The target is the DUF4911 domain-containing protein from a Deltaproteobacteria bacterium.

Target sequence: MSAGRDEVVEIHLELPPGDIAYVKFIVESYEGIGVMRTIDRAAARVVLIVAADFERDARAILESLRHEVPWEEIPSSGGGG

Starting antibody, heavy then light variable domain, each numbered sequentially: VH: QVQLQESGAEVMKPGASVKISCKATGYTFTKYYIEWVKQRPGHGLEWIGEIFPGDGETYYNEKFKGKATFTADTSSNTAYMQLSSLTSEDSAVYYCARTQLRKSYWGQGTTLTVSS VL: DIELTQSPATLSVTPGDSVSLSCRASQSVDKFLHWYQQKSHESPRLLIKYAYKSLSGIPSRFSGSGSGTDFTLSINSVETEDFGMYFCQQGYDTESTFGGGTKLEIK

A model of the two together, with the target as the first chain:
């Protein structure tokens, strides 16, 4: 009945390369939220892969981090666009 | 206030080497890449490469491998680019930059003149 | 390896005109295309990241669009302070490249 229960959402981020490990640690410490993968360390791009039901919670965590880590949401890198 | 301050203009002879510095203030030097860019009059901008001062990781434009060498000194928050075996083609303005995230910061440029 | 071709090489306009600057990539760069402005005797200034995202403090008359290989920087109602060089840059590959530039000059 409900759509999106098993779907994932990708939140693509740019953040200081030196903060990637810290942000990954924080986000992954929340049970069931999601995982973070580095797309391109040199370009400071990462993706946070979250269950659709937890997107709001994931975004709240990111907002709580904003004053510690300057991050920006960026367009997803889509193969073929 | 993030600021990138480059070393002063240089006049060099062909075959020499030069080291251009870029001192960073106003942010955590080890958390961001520093890029280097070449600009010759009438030729636009060329990306030379970048260094991550946190661990010394470097990436170079293939055209500049063997020409440019990046280093960083975390005790002085200063990035360096050495240019070797200078020719008149190396005469240009050289910028260091930090362009990650929603802000871009550029040095004022270092003019290199290689007399031939 | 990714070439960026900017056109036209020169645009001569009167203040108040609206213009579009083109950047074409030799292969897809997705949305990882950035726009810079450089005025005479100044360092480059980043205007737009990721094809469309304006940097802080950039006037709203600047906008970007495109994806893949074809990108446009639009300037609505050019002001006298806008004259100068405009460059596109791709950030898709680790080896970043710039376009050759478009000169925006007063007619």
């Amino acid at each position: 009945m409900s759509a999106g229960r098993d779907e994932v959402v990708e939140i693509h981020l740019e953040l200081p390369p030196g903060d990637i490990a810290y942000v990954k640690f924080i986000v992954e410490s929340y049970e069931g939220i999601g995982v973070m993968r580095t797309i391109d360390r040199a370009a400071a791009r990462v993706v946070l892969i979250v269950a659709a039901d937890f997107e709001r919670d994931a975004r709240a965590i990111l907002e709580s981090l904003r004053h510690e880590v300057p991050w920006e949401e960026i367009p997803s890198s889509g193969g073929g666009g | 206030q993030v600021q990138l301050q480059e070393s002063g203009a240089e006049v060099m002879k062909p075959g020499a080497s030069v080291k251009i510095s870029c001192k960073a203030t106003g942010y955590t030097f080890t958390k961001y890449y520093i890029e280097w860019v070449k600009q010759r009059p009438g030729h636009g901008l060329e990306w030379i490469g970048e260094i991550f001062p946190g661990d010394g990781e470097t990436y170079y434009n293939e055209k500049f491998k063997g020409k440019a060498t990046f280093t960083a000194d975390t005790s002085s928050n200063t990035a360096y680019m050495q240019l070797s075996s200078l020719t008149s083609e190396d005469s240009a303005v050289y910028y260091c930059a930090r362009t990650q995230l929603r802000k871009s910061y550029w040095g004022q440029g270092t003019t290199l003149t290689v007399s031939s | 390896d990714i070439e960026l071709t900017q056109s036209p090489a020169t645009l001569s306009v009167t203040p108040g005109d609206s213009v579009s600057l083109s950047c074409r990539a030799s292969q897809s760069v997705d949305k990882f295309l950035h726009w810079y402005q450089q005025k005479s005797h100044e360092s480059p200034r980043l205007l737009i990241k990721y094809a469309y995202k304006s940097l802080s403090g950039i006037p709203s008359r600047f906008s970007g669009s495109g994806s893949g290989t074809d990108f446009t920087l639009s300037i609505n109602s050019v002001e006298t302070e806008d004259f100068g060089m405009y460059f596109c840059q791709q950030g898709y590959d680790t080896e970043s490249t710039f376009g050759g530039g478009t000169k925006l000059e007063i007619k």

The structures are computer models, and whether a replacement strengthened, weakened or preserved binding was likewise judged by computation, not measured.

## Design 1: heavy Y33V

Logged heavy Y33V. Predicted affinity for the target: improved over the starting antibody, so Val33 was carried forward.

Heavy Tyr33, in CDR-H1, had packed against the target's Pro17 and Ala42. Valine is smaller and has no ring, and it only grazed the same two residues. The contacts alone don't explain the gain, since they became thinner. One possibility is that the bulky ring was a poor fit beside these small target residues.

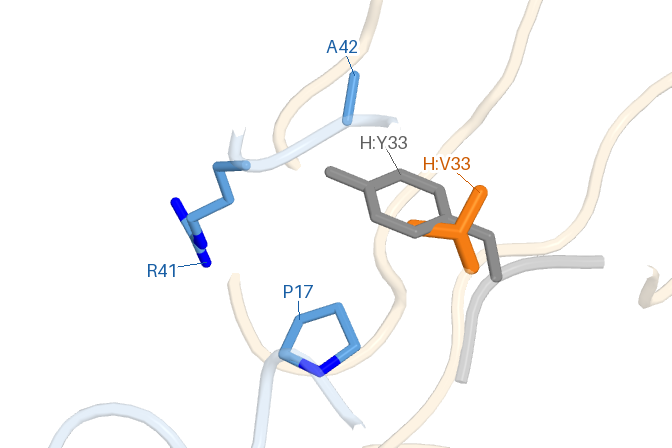
Heavy Y33V, with the old side chain in gray, the new one in orange and the target's Pro17, Arg41 and Ala42 in blue. Each close-up shows one of several predicted models, with close polar atoms joined by dashes; the discussion ignores those that don't recur across predictions.

## Design 2: light K31E and light Y92K

Entry note: the variant with light K31E and light Y92K was predicted to bind the target more tightly than the running best. Both replacements were kept.

In CDR-L1, light Lys31 had rested on the target's Pro75, and Glu31 did the same. In CDR-L3, the backbone of light Tyr92 had hydrogen-bonded to the target's Arg45. Lys92 lost that bond and made only slight contact with Arg45 and Gly81. Nothing in these contacts accounts for the improvement, and the two changes were not separated.

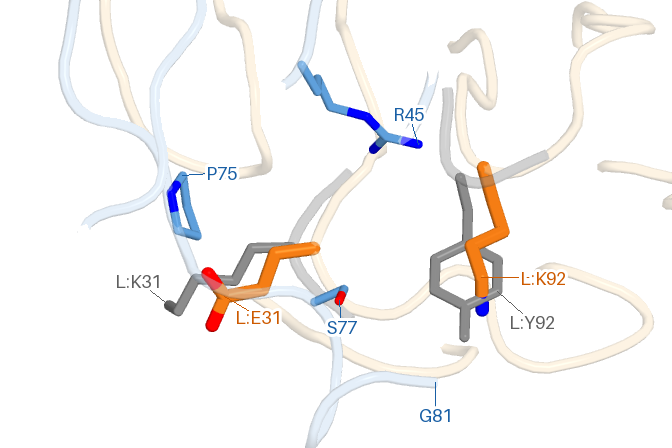
Light Y92K and light K31E, shown with the target's Arg45, Pro75, Ser77 and Gly81.

## Design 3: heavy Y59G, heavy L101E and light T94S

If heavy Y59G, heavy L101E and light T94S had gone ahead together, the running best would have been the better binder by a wide margin, according to the prediction. None was kept.

Heavy Tyr59, in CDR-H2, had packed on the target's Ala42, and Gly59 made no lasting contact. Heavy Leu101, in CDR-H3, had lain against the target's Glu14, Pro16, Pro70, Trp71 and Glu72. Glu101 kept its backbone hydrogen bond to Glu14 but packed only on Pro70. Light Ser94, in CDR-L3, still grazed Asp40 but no longer Ala42. The loss probably reflects greasy surface given up, though its split among the three is unknown.

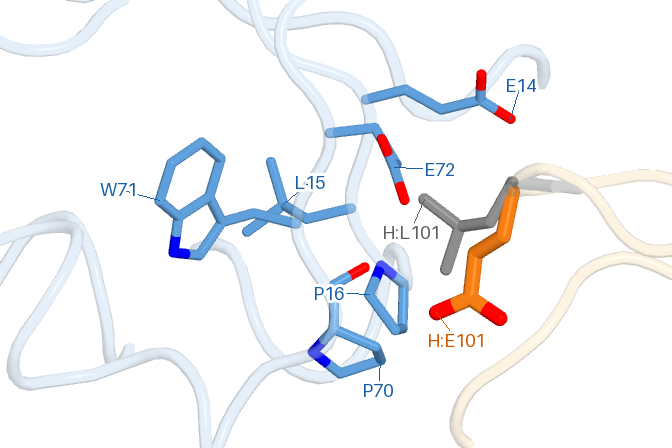
Heavy L101E, shown with the target's Glu14, Leu15, Pro16, Pro70, Trp71 and Glu72.

## Design 4: heavy L101N and light Y52S

Here was the call for heavy L101N with light Y52S: predicted binding was down, and the running best stood.

Heavy Asn101 kept the backbone hydrogen bond to the target's Glu14, and its side chain gained one to the backbone of Pro70. It also packed on Leu15, but leucine's broader packing on Glu14, Pro16, Pro70, Trp71 and Glu72 was gone. In CDR-L2, light Tyr52 had only brushed Pro75, and Ser52 made no steady contact. The new polar bond probably did not repay the lost hydrophobic packing, although the light-chain change was not tested apart.

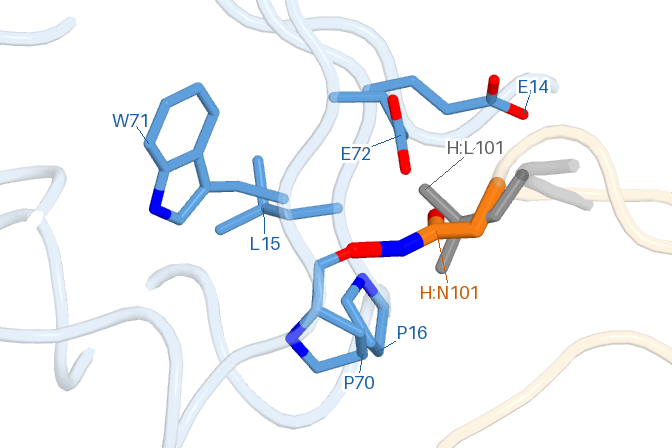
Heavy L101N, shown with the target's Glu14, Leu15, Pro16, Pro70, Trp71 and Glu72.

## Design 5: heavy F52P

From what the model said, heavy F52P likely diminished binding, and Phe52 was retained.

Heavy Phe52, in CDR-H2, had packed on the target's Pro17 and Gly18. Pro52 had no steady contact with the target. The salt bridges from heavy Asp55 and Glu57 to the target's Arg41 disappeared as well. As the only replacement made, F52P can be held responsible. Proline is smaller than phenylalanine and not aromatic, which may be why the packing was lost.

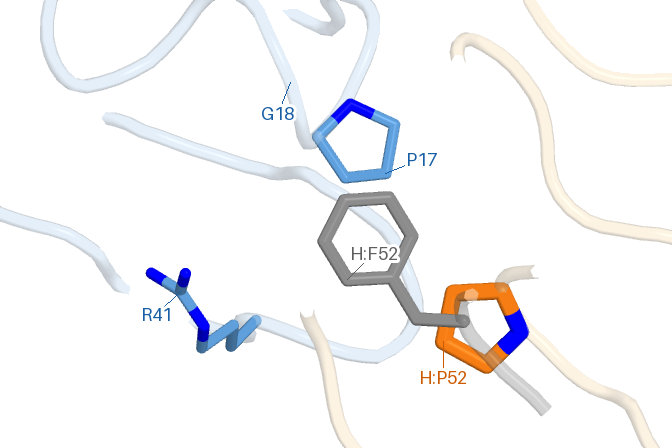
Heavy F52P, shown with the target's Pro17, Gly18 and Arg41.

## Design 6: heavy D55Q and light F32Y

Logged heavy D55Q and light F32Y. Predicted affinity for the target: maintained. Neither was carried forward.

Heavy Asp55, in CDR-H2, had formed a salt bridge with the target's Arg41. The uncharged Gln55 made a hydrogen bond to it instead, while neighboring Glu57 began to pack on the same arginine. In CDR-L1, light Tyr32 still packed on Arg45, and it exchanged contact with Ser77 for a side-chain hydrogen bond to the backbone of Pro75. Losses and gains may have roughly cancelled.

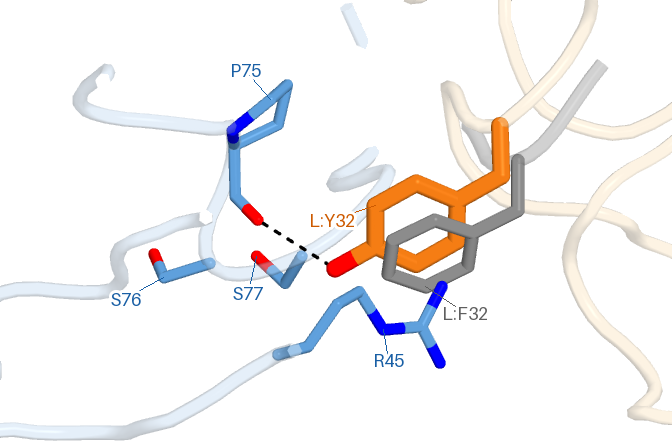
Light F32Y, shown with the target's Arg45, Pro75, Ser76 and Ser77.

## Design 7: heavy F52M, heavy D55N and heavy R102G

Entry note: the variant with heavy F52M, heavy D55N and heavy R102G was predicted to bind less tightly than the running best, which was left unchanged.

Heavy Met52 still packed on the target's Pro17 but no longer on Gly18. Asn55 lost the salt bridge to Arg41 without replacing it. In CDR-H3, heavy Arg102 had packed on Glu72, whereas Gly102 only grazed Glu14. Heavy Gln100 gained a hydrogen bond to the backbone of Ala42, and light Lys53 lost its bond to the backbone of Glu73. Removing side chains that matched acidic and basic target residues probably hurt, but the shares cannot be divided.

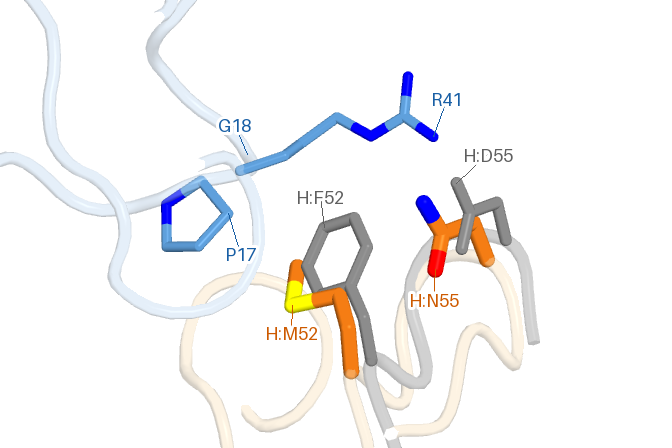
Heavy F52M and heavy D55N, shown with the target's Pro17, Gly18 and Arg41.

## Design 8: heavy T30H and heavy Y32W

With heavy T30H and heavy Y32W in place, the running best would have been matched as a binder of the target, by the model's estimate. It remained the reference.

Both positions are in CDR-H1. Heavy Thr30 had only brushed the target's Gly18, and His30 found no steady contact. Heavy Tyr32 had packed on Pro16, and the larger Trp32 covered Pro70 too. That extra aromatic contact brought no predicted benefit, perhaps because tyrosine already served well enough here.

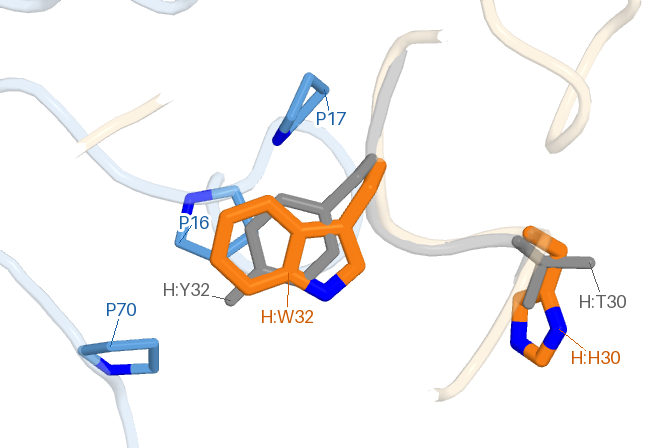
Heavy Y32W and heavy T30H, shown with the target's Pro16, Pro17 and Pro70.

## Design 9: light Y52M and light K53Q

Here was the call for light Y52M with light K53Q: predicted binding was flat, and the running best kept its original residues.

These neighbors sit in CDR-L2. Light Tyr52 had touched the target's Pro75 only lightly, and Met52 made no lasting contact. Light Lys53 had hydrogen-bonded through its side chain to the backbone of Glu73. Gln53 lost that bond and skimmed Glu73, Ile74 and Pro75. The lysine's bond probably contributed little.

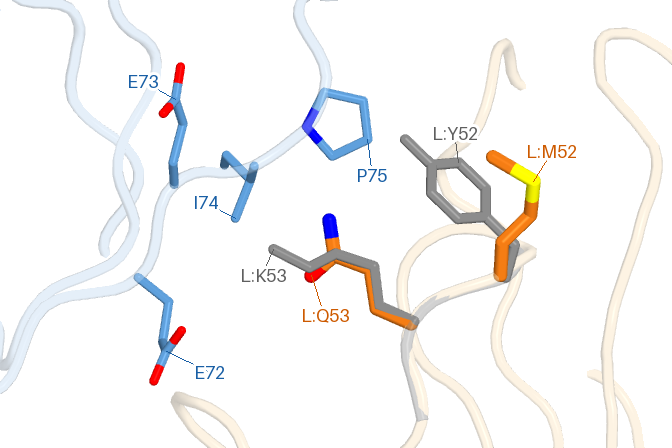
Light K53Q and light Y52M, shown with the target's Glu72, Glu73, Ile74 and Pro75.

## Design 10: heavy V33I and heavy D55E

From what the model said, heavy V33I and heavy D55E together likely enhanced binding, and both entered the running best.

Heavy Ile33 packed on the target's Pro17, where Val33 had only grazed it. Glu55 kept the salt bridge with Arg41. Nearby, heavy Glu57 packed on Arg41, heavy Gln100 gained a hydrogen bond to the backbone of Leu15, and light Thr94 packed on Ala42. Isoleucine's slightly larger greasy side chain may have helped, but the pair was not separated.

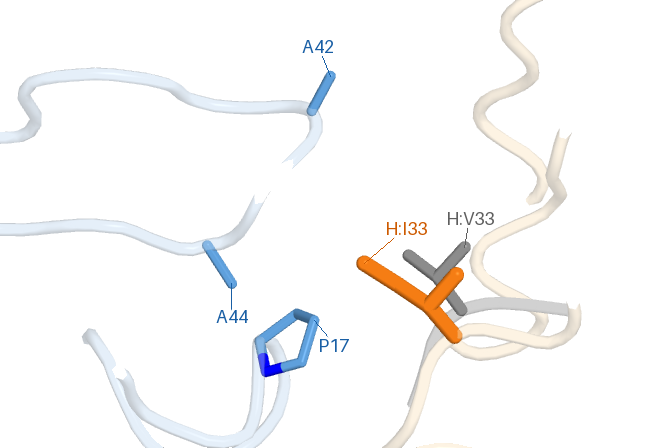
Heavy V33I, shown with the target's Pro17, Ala42 and Ala44.

## Design 11: light G91S

Logged light G91S. Predicted affinity for the target: maintained, so the running best kept Gly91.

In CDR-L3, the backbone of light Gly91 had hydrogen-bonded to the target's Arg45. Ser91 kept that bond and added one from its side chain. Light Phe32 also gained packing on Pro75, while heavy Lys31 lost its packing on Asp19. The added polar contact probably counted for little by itself.

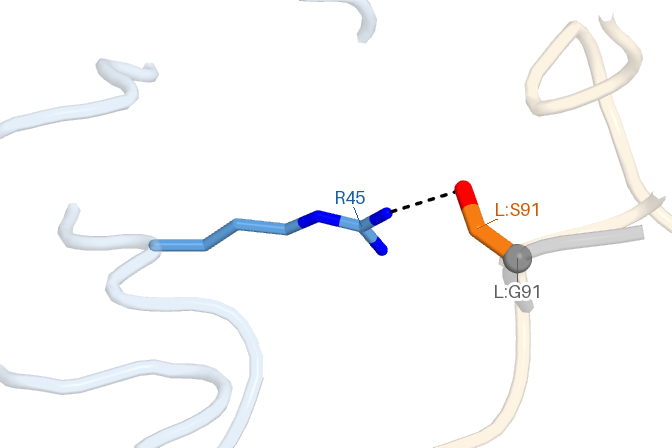
Light G91S, shown with the target's Arg45.

## Design 12: heavy F52Y, heavy Q100M and light G91S

Entry note: the variant with heavy F52Y, heavy Q100M and light G91S was predicted to bind more tightly than the running best. All three were carried forward.

Heavy Tyr52 still packed on the target's Pro17 and used its side chain to hydrogen-bond to the backbone of Gly18. Met100 gave up glutamine's hydrogen bond to the backbone of Leu15 and packed on Glu14. Ser91 again made its extra bond to Arg45. Heavy Lys31 moved from Gly18 and Asp19 onto Pro16 and Pro70, while light Lys49 lost its salt bridge with Glu14. Since G91S alone had been flat, the gain probably owed more to the heavy-chain changes or to the combination.

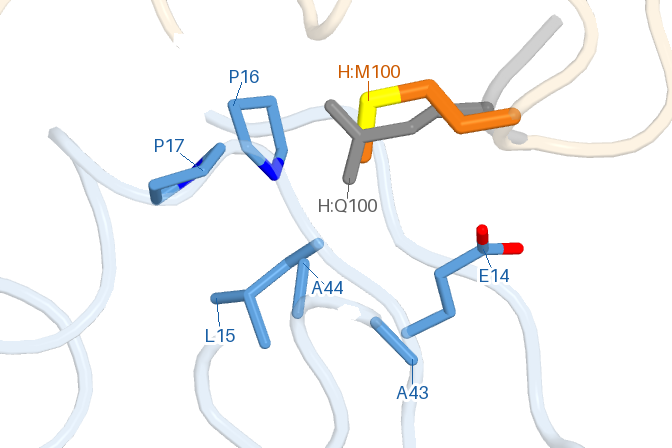
Heavy Q100M, shown with the target's Glu14, Leu15, Pro16, Pro17, Ala43 and Ala44.

## Design 13: heavy L101G and light D30N

If heavy L101G and light D30N had gone ahead, the running best would have remained much the better binder, as predicted. It was not altered.

Heavy Leu101 had packed on the target's Glu14, Pro16, Pro70 and Trp71. Gly101 merely skimmed Pro70 and Glu72, and the backbone hydrogen bond to Glu14 was lost. In CDR-L1, light Asp30 had packed on Ser77, while Asn30 made only light contact there. Losing the leucine side chain was probably the greater harm, though the two were not tested apart.

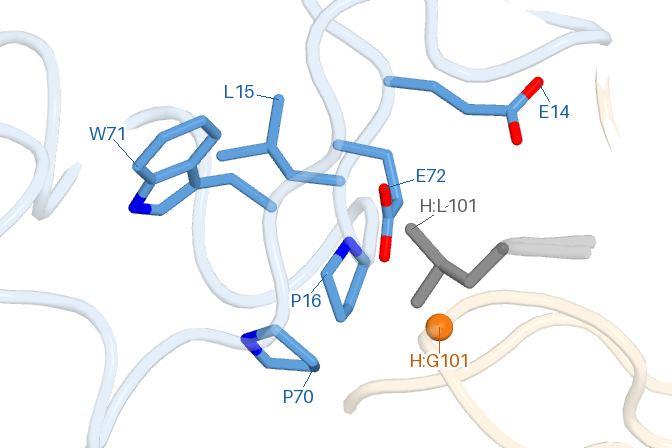
Heavy L101G, shown with the target's Glu14, Leu15, Pro16, Pro70, Trp71 and Glu72.

## Design 14: heavy E55D and heavy L101K

Here was the call for heavy E55D with heavy L101K: predicted binding was sharply down, and neither was kept.

Heavy Asp55 preserved the salt bridge with the target's Arg41. Lys101 packed only on Pro70 and lost the backbone hydrogen bond to Glu14. Heavy Met100 gained packing on Leu15 and Pro16, without rescuing the prediction. A charged lysine was probably a poor substitute for leucine among prolines and a tryptophan, even with acidic residues nearby.

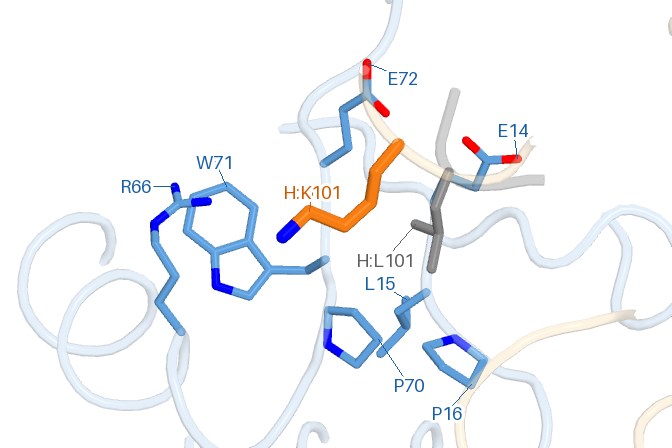
Heavy L101K, shown with the target's Glu14, Leu15, Pro16, Arg66, Pro70, Trp71 and Glu72.

## Design 15: heavy Y59G

From what the model said, heavy Y59G likely diminished binding greatly, and Tyr59 stayed.

Heavy Tyr59 had packed on the target's Ala42. Gly59 had no side chain to do so, and new packing of heavy Ile33 on Ala43 did not make up for it. With nothing else replaced, the large predicted loss belongs to this position, probably because the aromatic surface was gone.

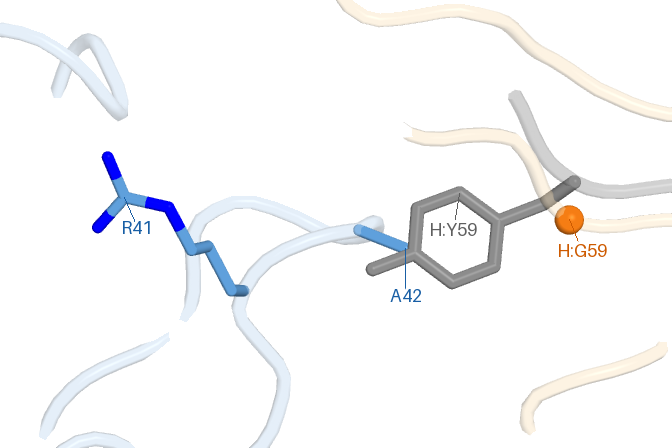
Heavy Y59G, shown with the target's Arg41 and Ala42.

## Design 16: heavy Y59S and light S91N

Logged heavy Y59S and light S91N. Predicted affinity for the target: worsened, leaving the running best in place.

Heavy Ser59 only grazed the target's Ala42. Light Asn91 kept both the backbone and side-chain hydrogen bonds to Arg45, and light Lys92 added a backbone bond to it. Heavy Lys31 lost its packing on Pro16 and Pro70. The small, polar serine was probably a weak stand-in for tyrosine, although S91N was not tested alone.

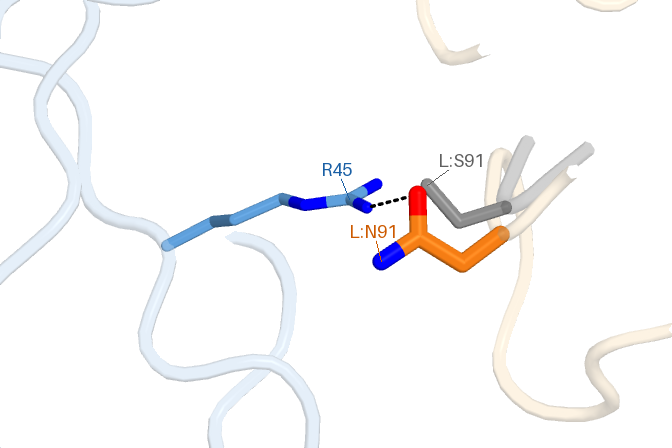
Light S91N, shown with the target's Arg45.

## Design 17: heavy M100N and light T94D

Entry note: the variant with heavy M100N and light T94D was predicted to bind far less tightly than the running best, and was set aside.

Heavy Met100 had packed on the target's Glu14, which Asn100 only brushed. Light Thr94 had lightly touched Asp40 and Ala42, and Asp94 held no steady contact. Heavy Leu101 also lost its packing on Pro16. Asparagine's smaller, more polar side chain may have packed less well, but the blame cannot be divided between the two replacements.

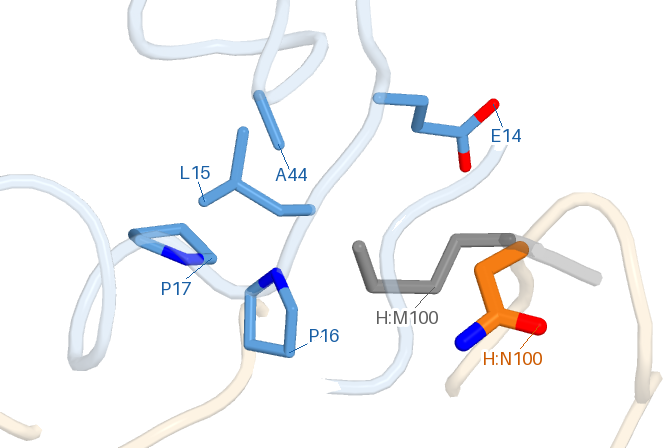
Heavy M100N, shown with the target's Glu14, Leu15, Pro16, Pro17 and Ala44.

## The final antibody

Design 12 was the overall best, predicted to bind far better than the starting antibody. It carried heavy Y33I, F52Y, D55E and Q100M, and light K31E, G91S and Y92K.

Final sequence, heavy then light: VH: QVQLQESGAEVMKPGASVKISCKATGYTFTKYIIEWVKQRPGHGLEWIGEIYPGEGETYYNEKFKGKATFTADTSSNTAYMQLSSLTSEDSAVYYCARTMLRKSYWGQGTTLTVSS VL: DIELTQSPATLSVTPGDSVSLSCRASQSVDEFLHWYQQKSHESPRLLIKYAYKSLSGIPSRFSGSGSGTDFTLSINSVETEDFGMYFCQQSKDTESTFGGGTKLEIK

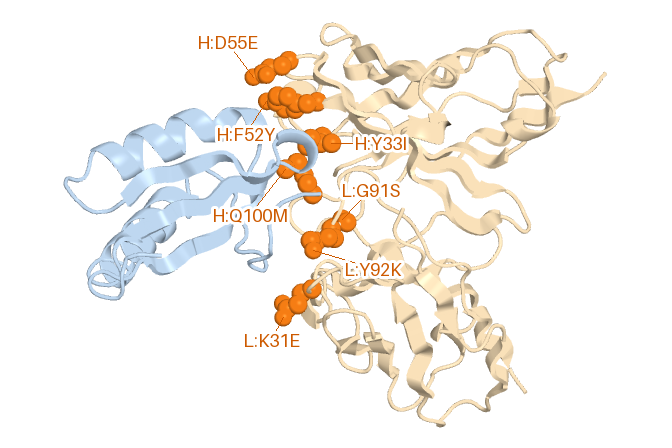
The whole final complex, with the target in pale blue, the binder in pale orange and the side chains that differ from the start as orange spheres.

## What this target wants from a binder

The predictions favored a greasy heavy-chain center. Leucine at heavy 101 suited the patch formed by the target's Pro16, Pro70 and Trp71. Glutamate, asparagine, glycine and lysine all came out worse there, though always alongside another change. Heavy 59 wanted tyrosine against Ala42: glycine alone was costly, and serine, in a pair, also fared worse.

At heavy 52, an aromatic side chain against Pro17 was favored. Proline alone was worse, while tyrosine arrived in an improved combination. Heavy 33 favored a modest aliphatic side chain over tyrosine, with valine tested alone and isoleucine in a pair. Methionine at heavy 100 was also part of a gain, not isolated.

Acids at heavy 55 and 57 suited the target's basic Arg41, but glutamine at 55 was tolerated in a pair, and 57 was never varied. The light chain looked more forgiving: serine at 91 was neutral alone, and paired changes at 52 and 53 cost nothing. The main things to avoid are small or polar replacements at heavy 101 and 59, and proline at heavy 52.